The target is a methylated-DNA-[protein]-cysteine S-methyltransferase DNA binding domain-containing protein from Bacteria.

Target sequence: MKTFFDQVYALVKQIPSGKVVTYGQIAKKLGTRDARRVGWALHANKEDSGVPCHRVVNQKGGLAINFAFYGDMEQRRRLEEEGVSFSEKNLVDLKKHRHVFKE

Starting binder, an antibody Fv with a heavy chain (HC) and a light chain (LC): VH: EVKLEESGGGLVQPGGSMKLSCAASGFIFSNNEMDWVRQSPEKGLEWVAEIGGYGDPTATNYAESVKGRFTISRDDSRSVVYLQMNNLKPEDTGIYYCTGNLSEYWGQGTTLTVSS VL: DIVLTQSPASLAVSLGQRATISCRASESLIFLGAYELNWFQQKAGQPPKFLIYAGDNLDSGVPARFSGSGSGTDFSLIIHPVEEDDTAVYFCQQTARSTYTFGGGTKLEIK

This is the structural model for those sequences.
């Protein structure tokens, strides 16, 4: 039986370069409304895991200021390297970059 | 259909102990946080305890009023959540609800009365 | 803990009119870009029933005459038009922190 955290990491690994998902999308895919626990799983992720946690954003496309080990400026830098565009309010353009998990 | 069914309530003297159970079905139990919420005329609805999904090392949280006295636990193979309540006080009297999925799912409740 | 203050404590509304119930939080309820504020209906002798999540999203099967609004610390549940079946106590709840809290409830009666 895989832990909830391991299931989160497996889903995040599926997000393509240049795309993002929200915490709520991951939670829903796993059968829960609890986006908080998705956030906690990503915070617990080890720095060198190969899990692209930078591709997870909040419901409005906002970045994690104190989430994970590299803050929102580093998260933005990595997303920009992948071709992700941002609004003037530092929000990912979700119309353009949202990934949808297949059923 | 989601179902939550609490059991184990009753009358108990102050200082006593009681264990509540909640049987769950109709959703992915192991991926869901579960809670106990109680209700009394004096305090209304009051969250009591939370337990996270299977394998979560940060799993449990408690209301300050019950810390050290109550223990929440779960058996994912049987889809049951428990609340062990020790050193019970009259203010613990109320209807205890099992809830899940950030309070989307509610059971019928089981009544605990703590009285001399 | 985040304190939720509901007002009014009770109201009586004529059939077909609008009922508005307020919930004010002691801190902002935004978490991960969403407002973690839920609304429940509780009829006599029954457990609370989930109505609205994340401030303004109706749960499946909830009639469209229920709606939620608000942001930050100030939220409202609106019932329009009010029907006889709406007699109940209504509660708000926050799930924005590890400790959940509830409002004190608002009793709605139909005149």
């Amino acid at each position: 039986m895989k832990t909830f955290f391991d299931q989160v990491y497996a889903l995040v690994k599926q997000i393509p370069s240049g795309k993002v998902v929200t915490y709520g999308q991951i939670a829903k895919k796993l059968g829960t409304r609890d986006a908080r626990r998705v956030g906690w799983a990503l915070h617990a992720n080890k720095e060198d895991s190969g899990v692209p946690c930078h591709r997870v954003v909040n419901q409005k496309g906002g970045l994690a200021i104190n989430f994970a080990f590299y803050g929102d400026m580093e998260q933005r830098r990595r997303l920009e390297e992948e071709g992700v565009s941002f609004s003037e309010k530092n929000l990912v353009d979700l119309k353009k970059h949202r990934h949808v998990f297949k059923e | 259909e989601v179902k939550l069914e609490e059991s184990g309530g009753g009358l108990v003297q102050p200082g006593g102990s009681m264990k509540l159970s909640c049987a769950a079905s109709g959703f992915i139990f192991s991926n869901n946080e579960m809670d106990w919420v109680r209700q009394s005329p004096e305090k209304g609805l009051e969250w009591v305890a939370e337990i996270g999904g299977y394998g979560d090392p940060t799993a449990t949280n408690y209301a300050e009023s019950v810390k050290g006295r109550f223990t929440i636990s779960r058996d994912d193979s049987r889809s049951v959540v428990y609340l062990q309540m020790n050193n019970l006080k009259p203010e613990d009297t109320g209807i205890y609800y099992c809830t899940g999925n950030l309070s989307e799912y509610w059971g019928q409740g089981t009544t605990l009365t703590v009285s001399s | 803990d985040i304190v939720l203050t509901q007002s009014p404590a009770s109201l009586a509304v004529s059939l077909g009119q609008r009922a508005t119930i307020s919930c004010r939080a002691s801190e902002s309820l935004i978490f991960l870009g969403a407002y973690e504020l839920n609304w429940f209906q509780q009829k006599a002798g029954q457990p609370p029933k989930f109505l609205i999540y994340a401030g303004d999203n109706l749960d499946s099967g909830v009639p469209a005459r229920f709606s939620g609004s608000g942001s930050g610390t100030d939220f409202s549940l609106i019932i329009h038009p009010v029907e006889e079946d709406d007699t109940a106590v209504y509660f708000c709840q926050q799930t924005a922190r590890s400790t959940y809290t509830f409002g004190g409830g608002t009793k709605l009666e139909i005149k």

Every structure here is a computed model, and every change in binding is a prediction, not a measurement.

The first variant carried HC Gly55→Ser + LC Tyr100→Phe, numbered sequentially along each chain as shown. It was predicted to be strongly deleterious, so the working design stayed at the starting sequence. HC Gly55, in CDR-H2, only grazed the target's Thr3. LC Tyr100, in CDR-L3, lay against target Arg36 and hydrogen-bonded to it. Phe has no hydroxyl, so it could not have kept that side-chain bond, which may have contributed. The model found no reliable placement for the variant, however, and the two substitutions cannot be separated.

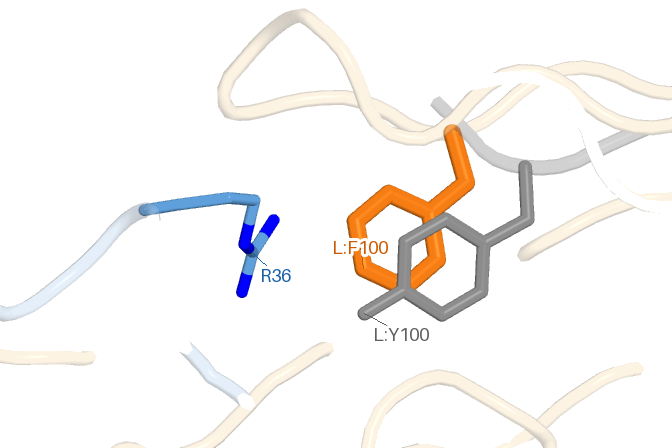
LC Tyr100→Phe beside target Arg36, with the old side chain in gray, the new one in orange and the target in blue. Only one of the repeated predictions is pictured each time, with dashes for its possible hydrogen bonds; the text counts only contacts that most of the models share.

The next variant combined HC Tyr54→Asp + Gly55→Leu + Asp56→His with LC Tyr53→Gln. The modelled interaction became much weaker, and nothing was carried forward. In the working design, HC Tyr54 covered target Met1, Lys2 and Thr3, while its neighbour HC Asp56 paired with target Arg37 and touched Phe5. LC Tyr53, a framework residue, rested on target Arg33. With no dependable pose, the new contacts are unknown. The likeliest problem is that Asp and Gln offered far less surface than the two tyrosines they replaced.

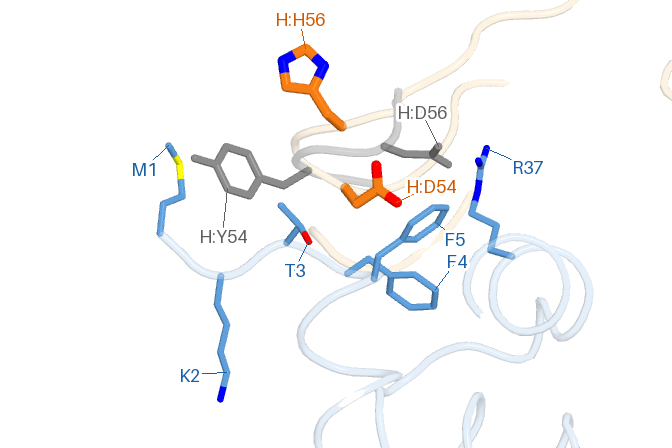
HC Tyr54→Asp + Asp56→His, shown with target Met1, Lys2, Thr3, Phe4, Phe5 and Arg37.

HC Asn101→Thr + LC Thr95→Ile came next. This pair was predicted to be strongly deleterious, and the working design was kept. HC Asn101, in CDR-H3, hydrogen-bonded to target Thr32 and to the backbone of Arg33, and its side chain lay against both residues. LC Thr95, in CDR-L3, had only marginal contact with target Arg36. Thr can still hydrogen-bond but is smaller than Asn, so it may not have served both neighbours. The model settled on no clear pose, which leaves that a guess, and LC Ile95 may share the blame.

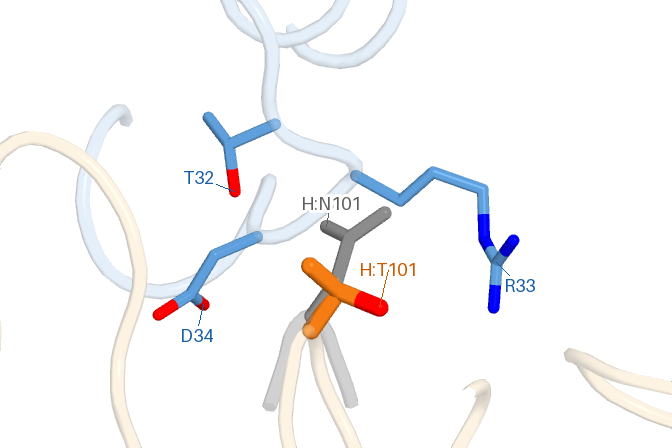
HC Asn101→Thr near target Thr32, Arg33 and Asp34.

A further variant brought together HC Gly52→Asp + Tyr54→Asp + Gly55→Asn and LC Phe31→Tyr. It was predicted to be deleterious, though less severely than those before it, and the working design did not change. Here the pose held, so the contacts can be compared. HC Asp52 gained a salt bridge with target Arg37 but also sat close to target Asp34, as HC Glu50 now did. HC Asp54 kept only slight contact with target Thr3 and Phe4, HC Asn55 reached Thr3 and Phe5, and HC Asp56 lost its bridge to Arg37. LC Tyr31 still covered target Arg36, as Phe31 had. Extra negative charge near Asp34 probably offset what the new salt bridge offered.

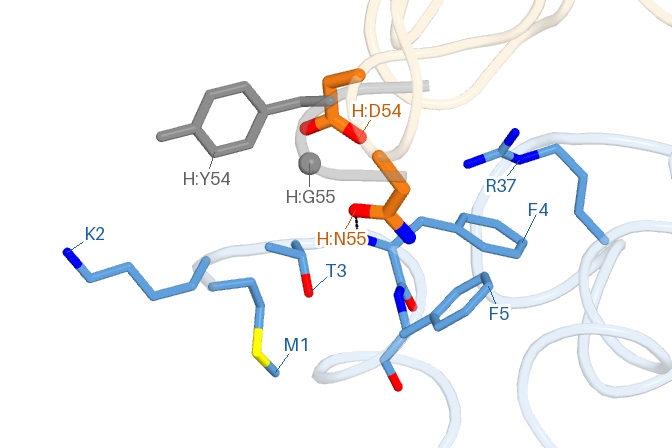
HC Tyr54→Asp + Gly55→Asn, with target Met1, Lys2, Thr3, Phe4, Phe5 and Arg37.

Another variant tested HC Gly53→Glu + Asn101→Ile + Leu102→Ala together with LC Leu32→Val. It was predicted to be strongly deleterious, and the working design stood. HC Leu102 had rested on target Arg33 and Asp34, and LC Leu32, in CDR-L1, on target Tyr23 and Ala35. HC Gly53 was merely near Arg37. No trustworthy pose emerged. One plausible cost is at position 101, where the side chain of Ile cannot form the hydrogen bonds that Asn made, but four simultaneous substitutions leave the cause open.

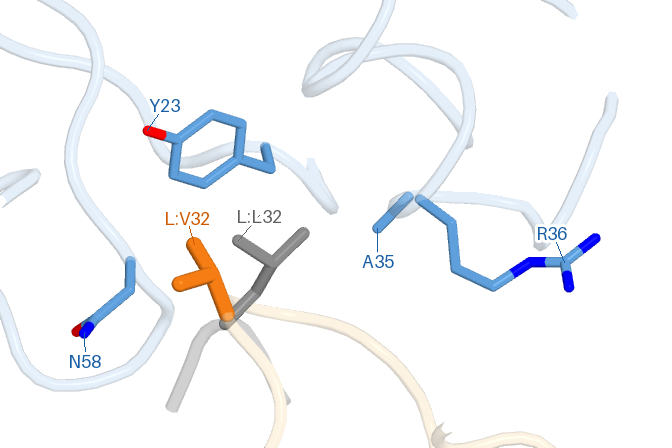
LC Leu32→Val, laid onto the earlier design's pose, with target Tyr23, Ala35, Arg36 and Asn58.

HC Glu33→Ala + LC Thr95→Val followed. The pair was predicted to be beneficial, and both substitutions were carried into the working design. HC Glu33, in CDR-H1, had been pressed against target Asp34, two negative charges side by side. HC Ala33 instead rested on target Arg37. LC Val95 had the same slight contact with target Arg36 as Thr95. Relief of the charge repulsion is the likely reason for the gain, although the pair was never split to prove it.

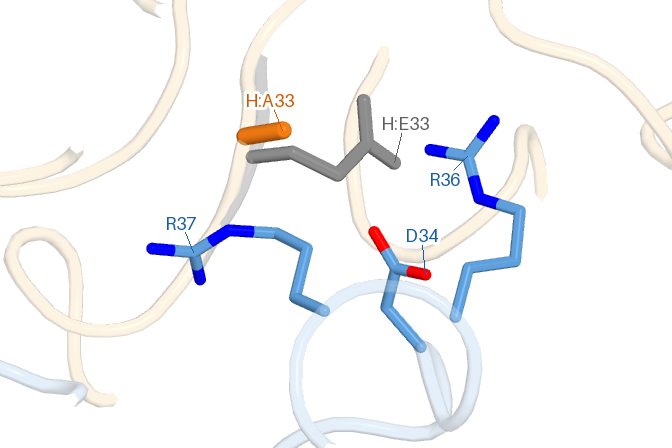
HC Glu33→Ala near target Asp34, Arg36 and Arg37.

On this new background, a variant carried HC Asp56→Phe + Thr58→Gly and LC Asp59→Asn + Ser98→Ala. It was predicted to be deleterious, so the previous working design was retained. HC Phe56 lay over target Phe4 and Arg37, but the salt bridge from Asp56 to Arg37 was gone. HC Gly58 and LC Ala98 lost the light contacts their predecessors had with target Trp40 and Arg36, while LC Asn59 stayed at the edge of Arg33, as Asp59 had. The backbone of LC Val95 gained a hydrogen bond to Arg36. Phe is uncharged and cannot pair with Arg, which may explain part of the loss.

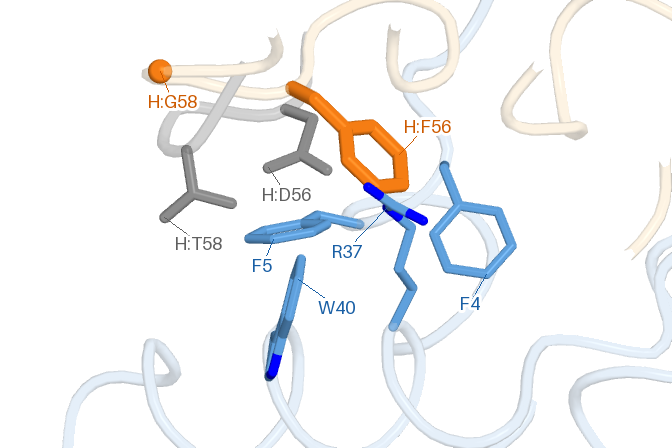
HC Asp56→Phe + Thr58→Gly, with target Phe4, Phe5, Arg37 and Trp40.

HC Ile28→Val + Gly55→Ser was a much smaller change. Even so, it was predicted to be strongly deleterious, and neither substitution was kept. HC Ile28, in CDR-H1, skirted target Leu30 and Gly31, and HC Gly55 was again just within reach of Thr3. The model lost its confident placement. Contacts this slight do not explain so large an effect.

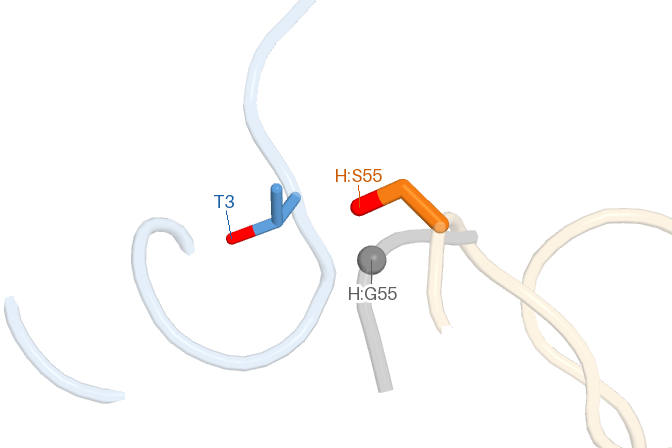
HC Gly55→Ser beside target Thr3.

The following variant altered only the heavy chain: HC Ile28→Gln + Asn31→His + Tyr54→Phe + Gly55→Asn. The modelled interaction was much weaker, and the working design was left as it was. HC Asn31, in CDR-H1, touched target Phe4 and hydrogen-bonded to Gln7 and to the backbone of Leu30. HC Tyr54 still covered Met1, Lys2 and Thr3. Phe is close to Tyr in size and shape, and His can also hydrogen-bond, so neither swap looks drastic on paper. Without a firm pose, the contacts do not show which change did the harm.

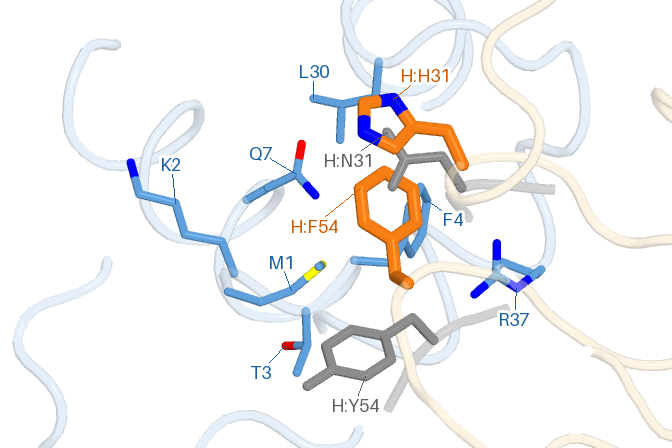
HC Asn31→His + Tyr54→Phe, laid onto the earlier design's pose, with target Met1, Lys2, Thr3, Phe4, Gln7, Leu30 and Arg37.

HC Asn31→Met + Asn32→Thr + Tyr54→Asn + LC Leu32→Asp was examined next. It was predicted to be strongly deleterious, and the working design carried on unchanged. HC Asn32 had hydrogen-bonded to target Thr32 and to the backbone of Gly31, next to the bonds made by HC Asn31. LC Leu32 had sat against target Tyr23 and Ala35. Met cannot replace the side-chain hydrogen bonds of Asn31, a probable cost, but again no clear pose was found and the four effects are entangled.

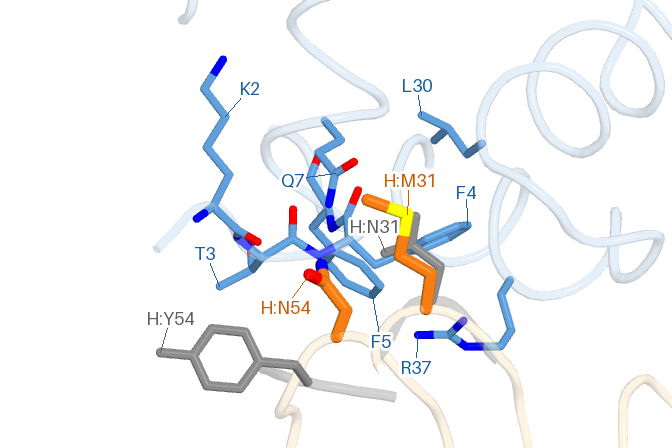
HC Asn31→Met + Tyr54→Asn, laid onto the earlier design's pose, with target Lys2, Thr3, Phe4, Phe5, Gln7, Leu30 and Arg37.

One variant joined HC Gly53→Ile with LC Phe31→Tyr + Glu36→Phe + Tyr100→Phe. It was predicted to be beneficial, and all four substitutions entered the working design. HC Ile53, in CDR-H2, now lay on target Phe4, where Gly had made no steady contact. LC Phe36, in CDR-L1, covered target Arg36, which Glu36 had not engaged, and LC Tyr31 kept its place there. There were losses too: the hydrogen bond from LC Tyr100 to Arg36, the salt bridge from HC Glu50 to Arg36, and the contact of LC Leu32 with Ala35. The added nonpolar and aromatic surface probably outweighed them. LC Phe100 was evidently tolerable in this setting, despite its part in the first variant.

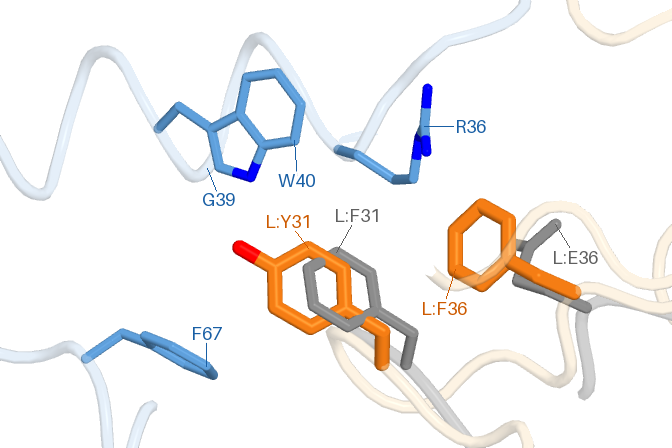
LC Phe31→Tyr + Glu36→Phe, with target Arg36, Gly39, Trp40 and Phe67.

HC Asp56→Ala + LC Val95→Leu was tried on that design. The pair was predicted to be strongly deleterious, and the working design remained in place. HC Asp56 had been bridged to target Arg37, and the backbone of LC Val95 had been hydrogen-bonded to Arg36. Ala has no charge to offer Arg37, which may have hurt. LC Leu95 is bulkier than Val and could have disturbed the loop, and the model gave no solid pose from which to choose between them.

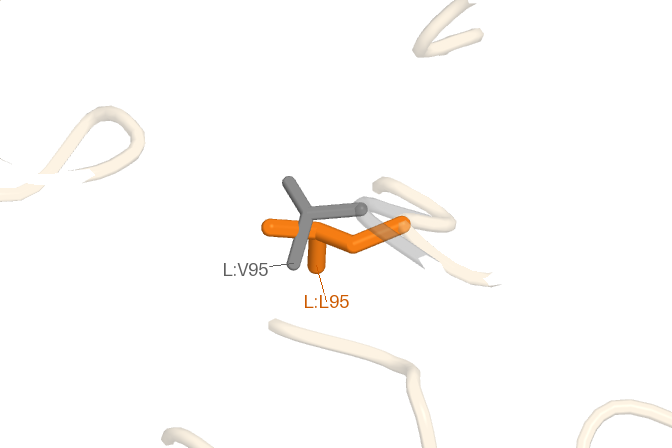
LC Val95→Leu, laid onto the earlier design's pose, where no target residue is close enough to be drawn.

The variant after it held HC Asn31→Lys + Ile53→Leu + Pro57→Thr and LC Gly33→Arg. It was predicted to be strongly deleterious, and none of the four was adopted. HC Ile53 had rested on target Phe4 and HC Pro57 on target Phe5, while HC Asn31 held its hydrogen bonds to Gln7 and Leu30. The backbone of LC Gly33, in CDR-L1, hydrogen-bonded to target Gln59. Arg is far larger than Gly and may have crowded that close approach. No reliable pose was available to confirm it.

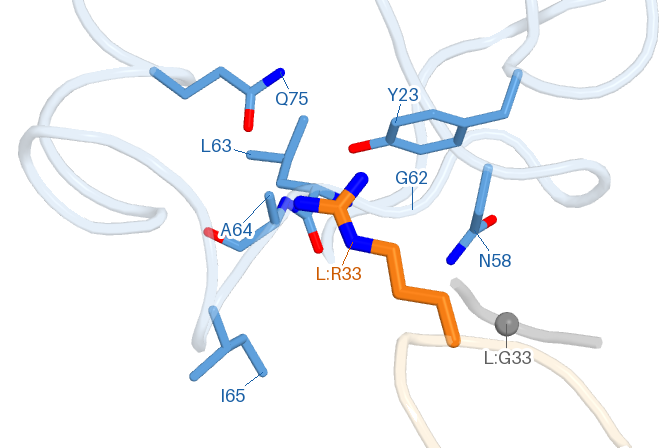
LC Gly33→Arg, laid onto the earlier design's pose, with target Tyr23, Asn58, Gly62, Leu63, Ala64, Ile65 and Gln75.

HC Gly55→Ser returned, this time with LC Thr99→Pro. The combination was predicted to be neutral, and the working design was not replaced. HC Ser55 lost the faint contact Gly55 had with target Thr3 and Phe5, and LC position 99 touched nothing steadily before or after. Elsewhere, HC Asp56 lost its bridge to Arg37, LC Leu32 regained Ala35, and a backbone hydrogen bond to Arg36 passed from LC Arg97 to LC Ala96. These gains and losses may have cancelled out. The Asp56 bridge may therefore matter less by itself than the earlier variants suggested, and the effect of Ser55 seems to depend on its surroundings.

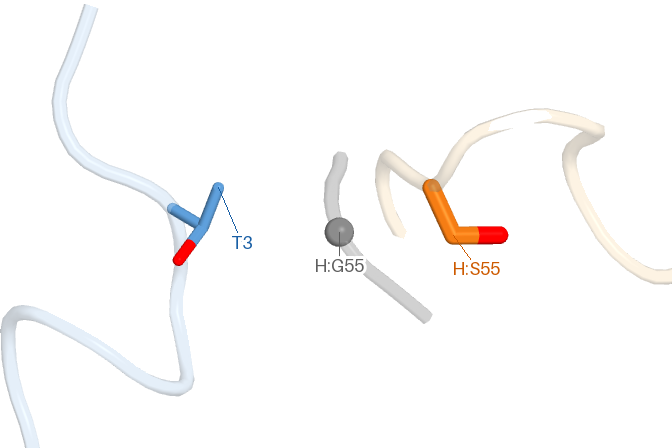
HC Gly55→Ser beside target Thr3, on the later working design.

HC Gly55→Tyr was then combined with LC Phe36→Glu + Tyr53→Glu + Ser98→Lys. The variant was predicted to be strongly deleterious, and the working design was unaltered. The pose was readable this time. LC Glu53 gained a salt bridge with target Arg33, HC Glu50 regained one with Arg36, and HC Tyr55 reached Thr3. Against that, LC Glu36 lost all steady contact with Arg36, the backbone bond from LC Val95 disappeared, and LC Lys98 came near Arg36 and Trp40. Losing the aromatic cover of Phe36 and placing one positive charge near another probably cost more than the new bridges returned.

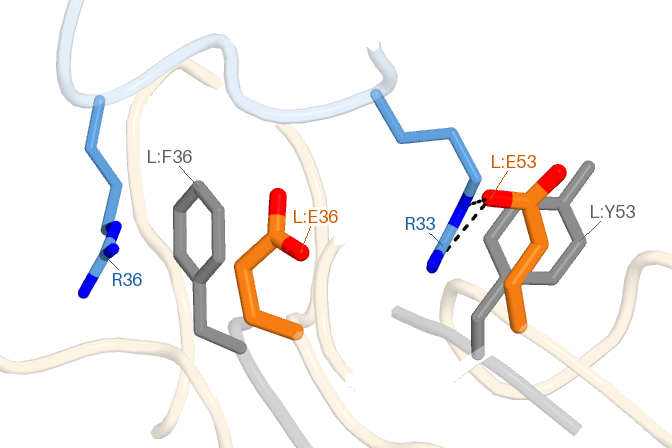
LC Tyr53→Glu + Phe36→Glu, with target Arg33 and Arg36.

The best design overall was therefore the one that had taken up HC Glu33→Ala + Gly53→Ile and LC Phe31→Tyr + Glu36→Phe + Thr95→Val + Tyr100→Phe. It was predicted to bind far better than the starting binder.

Final binder sequence: VH: EVKLEESGGGLVQPGGSMKLSCAASGFIFSNNAMDWVRQSPEKGLEWVAEIGIYGDPTATNYAESVKGRFTISRDDSRSVVYLQMNNLKPEDTGIYYCTGNLSEYWGQGTTLTVSS VL: DIVLTQSPASLAVSLGQRATISCRASESLIYLGAYFLNWFQQKAGQPPKFLIYAGDNLDSGVPARFSGSGSGTDFSLIIHPVEEDDTAVYFCQQVARSTFTFGGGTKLEIK

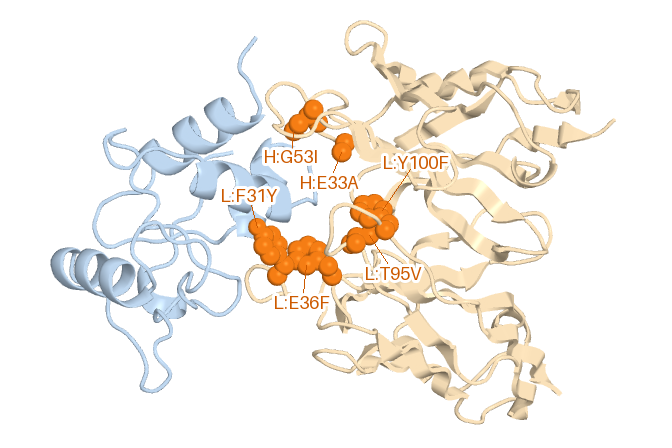
The whole final complex, with the target in pale blue, the binder in pale orange and the side chains that differ from the start as orange spheres.

For this target, the predictions favored a heavy chain that matches charge with care. Target Arg33, Arg36 and Arg37 surround a lone acid, Asp34. HC Glu50, Asp56 and Glu104 faced the arginines. Replacing Asp56 with His, Phe or Ala always accompanied a weaker prediction, though never alone, and Glu50 and Glu104 were not tested. An acid beside Asp34 is best avoided: a small neutral residue at HC 33 came with a gain, and HC Asp52 with a loss.

At the chain start of the target, the predictions favored Tyr at HC 54 over Met1 and Thr3, Ile at HC 53 on Phe4, and Pro at HC 57 on Phe5. HC Asn31, Asn32 and Asn101 supplied side-chain hydrogen bonds, and no replacement among those tried appeared in a successful variant. HC Gly55 is best left alone, since Ser, Asn, Leu and Tyr brought no gain in any combination.

On the light chain, Arg36 favored broad aromatic cover from Tyr31 and Phe36, and Arg33 the same from Tyr53; exchanging Phe36 and Tyr53 for acids went badly even with a new salt bridge. Leu suited position 32 against Tyr23, Gly position 33, and Val position 95, while bulkier Ile or Leu at 95 appeared only in weaker variants. A positive charge near Arg36 is a poor bet. Most of these substitutions were tested in groups, so each preference is a well-founded starting point and not a settled rule.